The target is the bacterial divalent-cation tolerance protein CutA.

Target sequence: MKFLFVYVTCKDRAEALNVGRAVVEARLAACANIIDGMDSIYWWQGELQVEKEAILIMKSRRDLFAELTAKVKSVHSYQVPCVVALPIEAGNEDYLNWLMAETKAIDMTK

Starting nanobody, numbered sequentially along the chain: QVQLQESGGGLVQAGGSLRLSCAASGSDSGFDYMGWYRQAPGKQREFVAISDDDDTYYAGSVKGRFTISRDNAKNTVYLQMNSLEPEDTAVYYCNVGVDDLGYWGQGTQVTVSA

Every structure and every effect on binding described here is a computed prediction, not a measurement.

The first mutant is D100L/G102S, both in the binder's CDR3. D100 forms a salt bridge with target R62, and G102 only grazes target I106. The pair is predicted to weaken binding, so the starting design remains the incumbent. S102 now packs against I106, and L100 still leans on R62, but leucine has no charge to offer arginine. The missing salt bridge is a plausible cost.

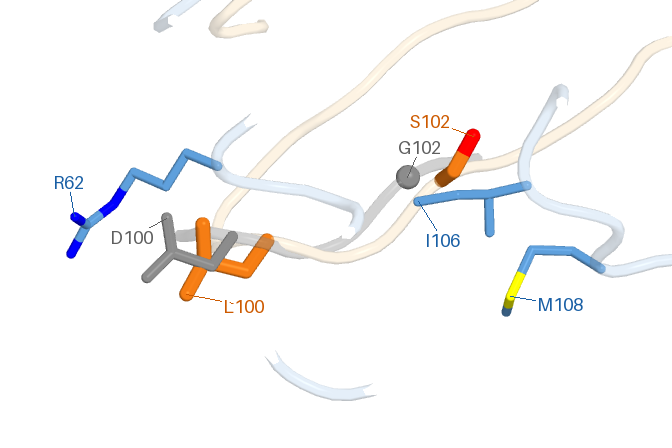
D100L/G102S with target R62, I106 and M108, showing old side chains in gray, new ones in orange and target residues in blue. The close-ups each come from a single predicted structure, whose polar contacts are dashed; only those that persist from model to model count as bonds in the text.

D32E/G97Y changes a CDR1 and a CDR3 residue, neither in steady contact with the target. Computed binding goes up, and this becomes the incumbent. E32 reaches target K2, while Y97 rests against target D63. The longer side chains probably bridge gaps the old ones could not, though either might supply the gain.

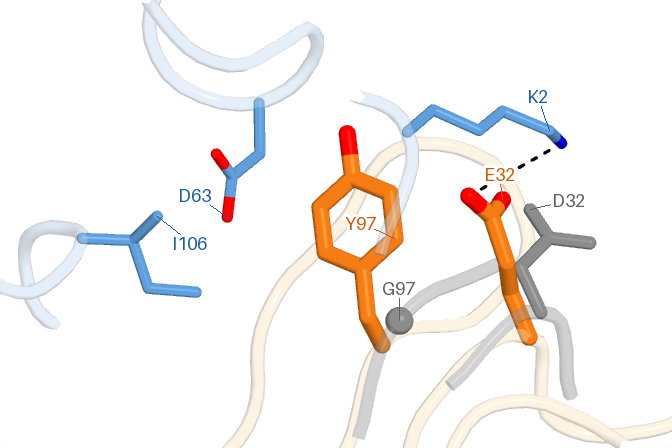
D32E/G97Y with target K2, D63 and I106.

E32D/Y33G shortens the residue touching target K2 and removes a CDR1 tyrosine that packs on target M1 and D63, hydrogen-bonding to the latter. The mutant is predicted to bind more weakly and is dropped. Neither position now holds the target, and new contacts with target M100 and M108 apparently cannot compensate.

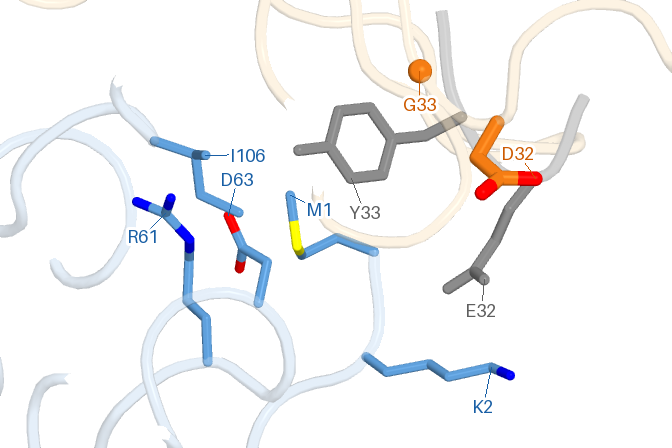
E32D/Y33G with target M1, K2, R61, D63 and I106.

In E32N/Y97I/Y103E, the outgoing residues touch target K2, D63 and T109, respectively. Computed binding falls sharply, and the incumbent stays. N32 loses contact, I97 lies against target I106 instead, and E103 merely brushes target K110. Binder Y33 also loses its hydrogen bond to D63, so a loosened hold on that aspartate may contribute.

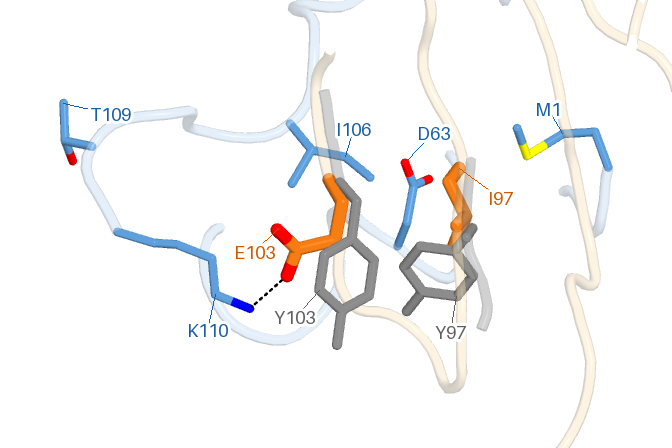
Y97I/Y103E with target M1, D63, I106, T109 and K110.

Next is T56S/N95V/L101E. T56 in CDR2 and L101 in CDR3 have no steady target contacts, and N95 in CDR3 just grazes target I106. These mutations are predicted to strengthen binding, and all three carry forward. V95 packs against I106, and binder I50 picks up target M100, while S56 and E101 stay clear. Valine should suit an isoleucine neighbor better than polar asparagine does, although its effect is not isolated.

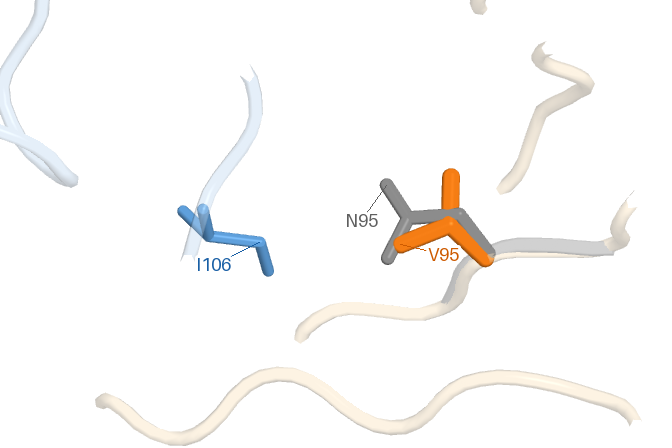
N95V with target I106.

D52G/V98L replaces a CDR2 aspartate that hydrogen-bonds to the backbone of target M1, along with a CDR3 valine that has no steady contact. By the model, this mutant is less likely to bind, and it is set aside. Neither new residue engages the target. Binder E32 gains a salt bridge with target K2, but binder Y33 lets go of target D63, which may matter more.

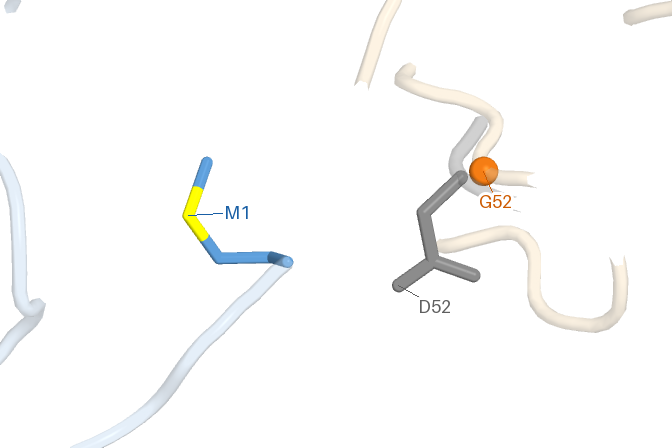
D52G with target M1.

Y33H/Y57F/Y97F swaps three tyrosines. Y33 and Y97 both meet target D63, and Y57 in CDR2 covers target M1, F3 and L96. The mutant is predicted to bind far more weakly, leaving the incumbent in place. H33 bonds to the M1 backbone and leaves D63, F57 keeps only F3 and L96, and F97 touches M1, D63 and target I106. All three positions remain aromatic, which suggests that rings alone are not enough.

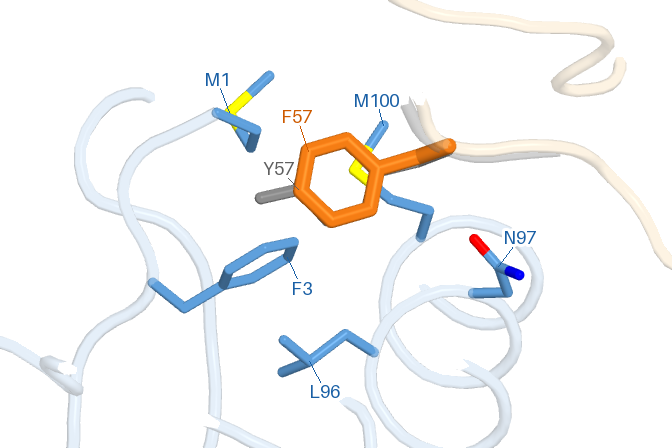
Y57F with target M1, F3, L96, N97 and M100.

D52M/Y58A alters two CDR2 hydrogen-bonding residues: D52 reaches the backbone of target M1, and Y58 uses its own backbone to reach target N97. Computed binding goes down, so neither mutation is kept. M52 packs against M1 without the hydrogen bond, while A58 preserves the link to N97. Binder E32 and Y57 slip off target K2 and M1, respectively, perhaps canceling any benefit from the methionine.

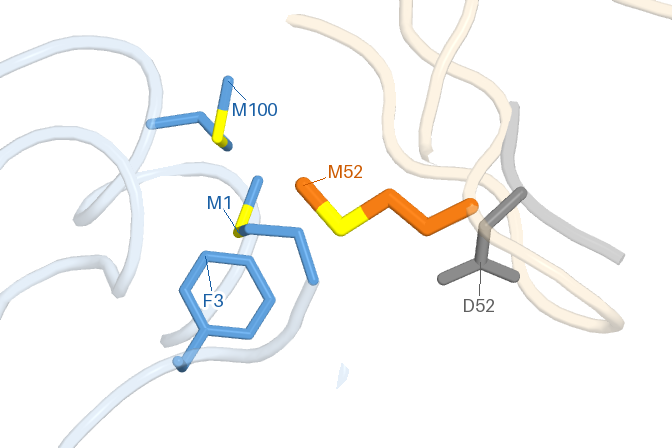
D52M with target M1, F3 and M100.

Y33F/Y58I takes the hydroxyl from the tyrosine bonded to target D63 and changes the residue whose backbone holds target N97. The pair is predicted to weaken binding greatly and is discarded. I58 retains its backbone bond, but F33 leaves D63 and lies against target M1 and I106. Phenylalanine cannot donate a hydrogen bond to a carboxylate, making the lost hydroxyl a likely culprit.

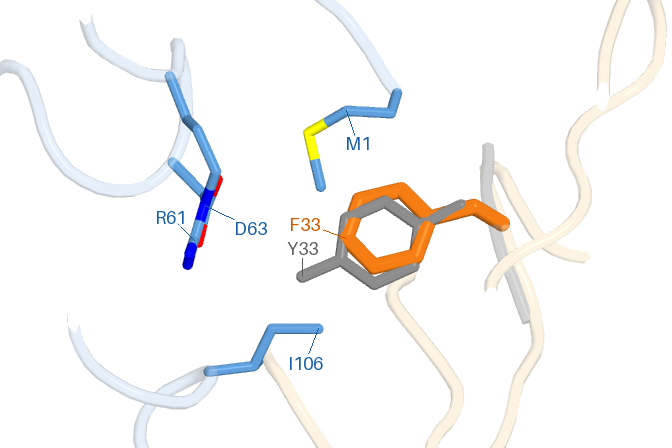
Y33F with target M1, R61, D63 and I106.

I50Y/S56K enlarges two CDR2 residues. I50 packs against target M100, and S56 has no steady partner. The model finds this mutant much less likely to bind, and the incumbent stands. Y50 touches both target M1 and M100, and K56 barely reaches target E93. Some polar contacts appear elsewhere, but binder Y57 loses M1 and binder E32 loses target K2. The bulky ring may displace its neighbors.

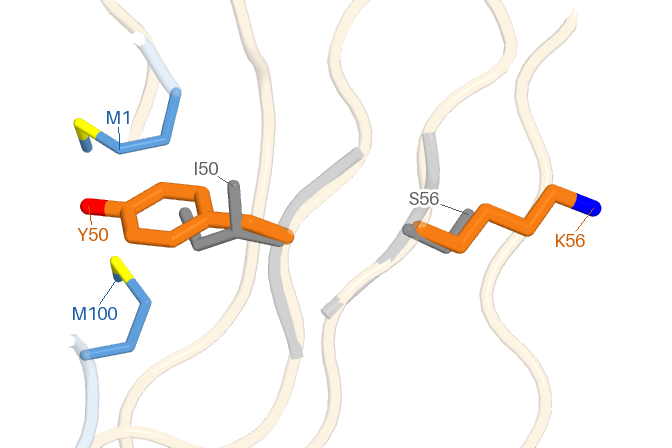
I50Y/S56K with target M1 and M100.

I50V/Y97N shrinks the side chains resting on target M100 and D63. Computed binding drops steeply, and the mutant goes no further. V50 still touches M100, whereas N97 on the binder only skims D63 and target I106. Losing the tyrosine's broad surface is the more visible explanation, though the smaller valine may contribute.

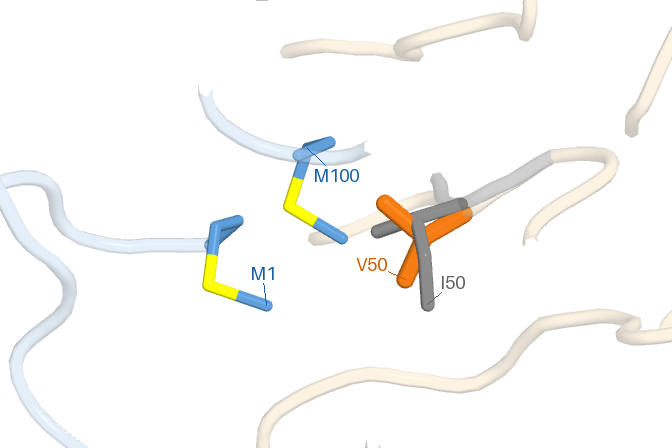
I50V with target M1 and M100.

With S56A/Y58W, the old serine has no steady contact, and the old tyrosine bonds through its backbone to target N97. Binding is predicted to weaken, so the incumbent is unchanged. W58 keeps that bond, and A56 grazes N97. Framework K63 on the binder loses a salt bridge to target E93, but the local contacts offer little explanation.

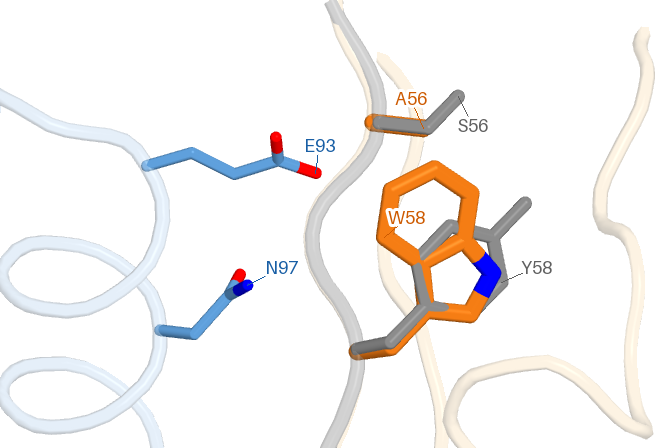
S56A/Y58W with target E93 and N97.

Y57K/Y97L replaces the ring over target M1, F3 and L96 and the ring against target D63. This mutant is predicted to bind much more weakly and is passed over. K57 touches target F3, L96 and N97 but loses M1. L97 contacts D63 and target I106, while binder Y33 comes away from D63. A charged lysine is probably a poor cover for this nonpolar patch, and the disturbance at D63 may add to the cost.

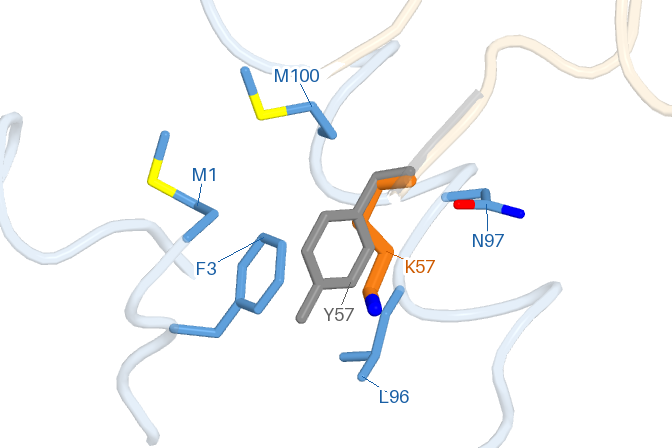
Y57K with target M1, F3, L96, N97 and M100.

Y57F/Y58V changes neighboring tyrosines, one lying on target M1, F3 and L96, the other backbone-bonded to target N97. Computed binding declines, and both tyrosines stay. F57 and V58 preserve all those contacts, so they do not explain the result. Farther away, binder D100 loses its salt bridge to target R62 and binder E32 leaves target K2, possibly reflecting a shift in how the nanobody sits.

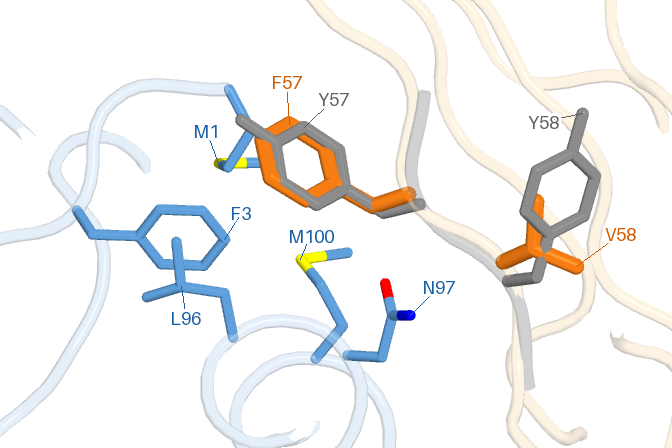
Y57F/Y58V with target M1, F3, L96, N97 and M100.

E32G/Y33K removes the side chain touching target K2 and replaces the tyrosine that holds target M1 and D63. By the model, binding becomes far less likely, and the incumbent is retained. G32 has no steady contact, and K33 touches only M1, forming no salt bridge with D63 despite its charge. Binder Y97 picks up a hydrogen bond to D63, but contacts with target R62, M100 and I106 are lost. Tyrosine's shape may help seat the wider interface.

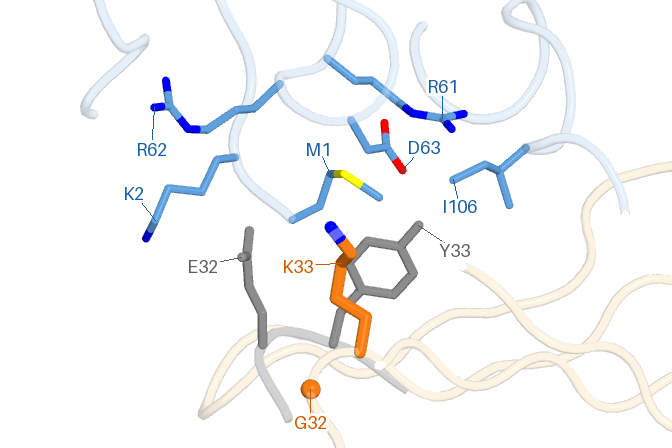
E32G/Y33K with target M1, K2, R61, R62, D63 and I106.

G30N/D52G pairs a mutation at a CDR1 glycine lacking steady contacts with removal of the aspartate bonded to the backbone of target M1. The mutant is predicted to bind more tightly and becomes the incumbent. N30 makes no steady contact and G52 just brushes M1, but binder D55 takes over the backbone bond and binder Y57 gains target N97. D52G accompanied a predicted loss when paired with V98L, so its effect seems to depend on context, perhaps on whether another residue inherits the bond.

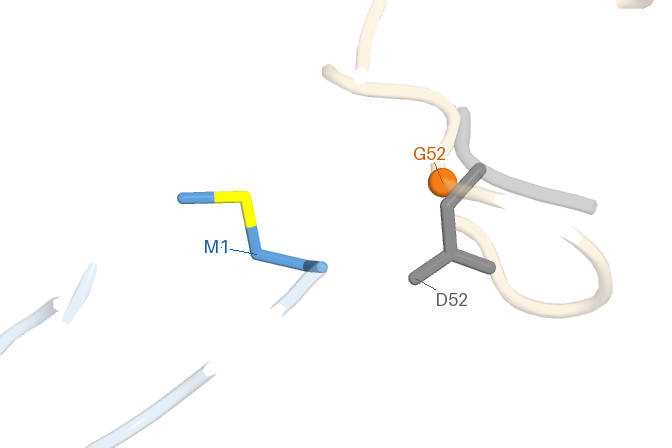
D52G with target M1.

Y33F/I50L alters the tyrosine that packs on target M1 and hydrogen-bonds to target D63, plus the isoleucine now spanning target M1 and M100. Computed binding goes down a long way, and neither mutation is adopted. F33 packs on M1 and D63 without the hydrogen bond, L50 loses M100, and binder D55 releases the M1 backbone. Both the hydroxyl and isoleucine's branching may matter, even though the substitutions look conservative.

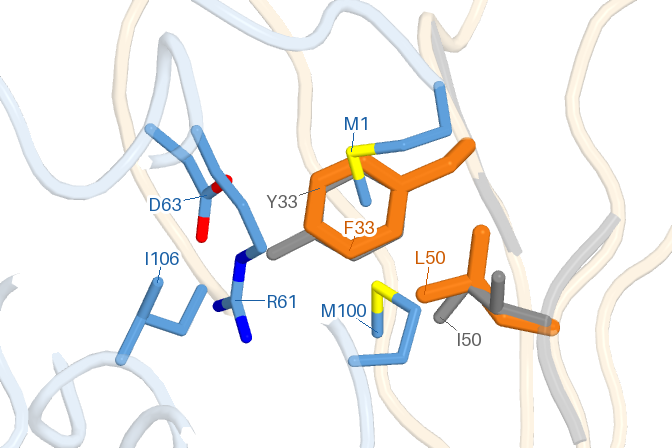
Y33F/I50L with target M1, R61, D63, M100 and I106.

The best design overall is the G30N/D52G mutant, which also carries D32E, T56S, N95V, G97Y and L101E. It is predicted to bind far more tightly than the starting nanobody, with a confidently modelled interface.

Final sequence: QVQLQESGGGLVQAGGSLRLSCAASGSDSNFEYMGWYRQAPGKQREFVAISGDDDSYYAGSVKGRFTISRDNAKNTVYLQMNSLEPEDTAVYYCVVYVDDEGYWGQGTQVTVSA

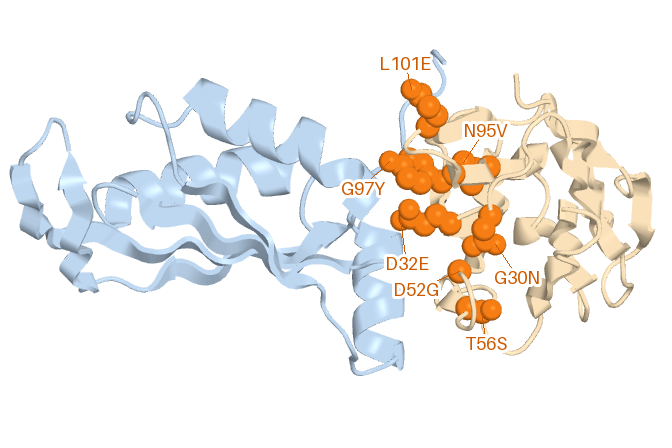
The final complex, with the target in pale blue, the binder in pale orange and side chains that differ from the start as orange spheres.

The predictions favor a binder that surrounds target M1 and the helix residue D63. Tyrosine suits binder position 33, packing on both and hydrogen-bonding to D63, with another at 97 alongside. A third tyrosine at 57 covers target M1, F3, L96 and N97, while isoleucine at 50 fits against target M1 and M100. Binder Y58 contacts N97 through its backbone, yet every mutant replacing it fared worse.

Around this core, the model favors complementary charges: binder E32 and D100 pair with target R62, and binder K63 with target E93 and D94. The M1 backbone takes a hydrogen bond from an aspartate, D55 in the final design. Nonpolar contacts complete the interface, with binder F47 on target M100 and A101, and binder Y37, V95 and W104 along the target loop from A105 to M108.

The predictions argue against replacing the binder's tyrosines at 33, 57 and 97, even with phenylalanine, resizing or reshaping I50, or removing the charge at 100. Because every mutation was tried in company, these preferences remain inferences, with the most repeated support for Y33.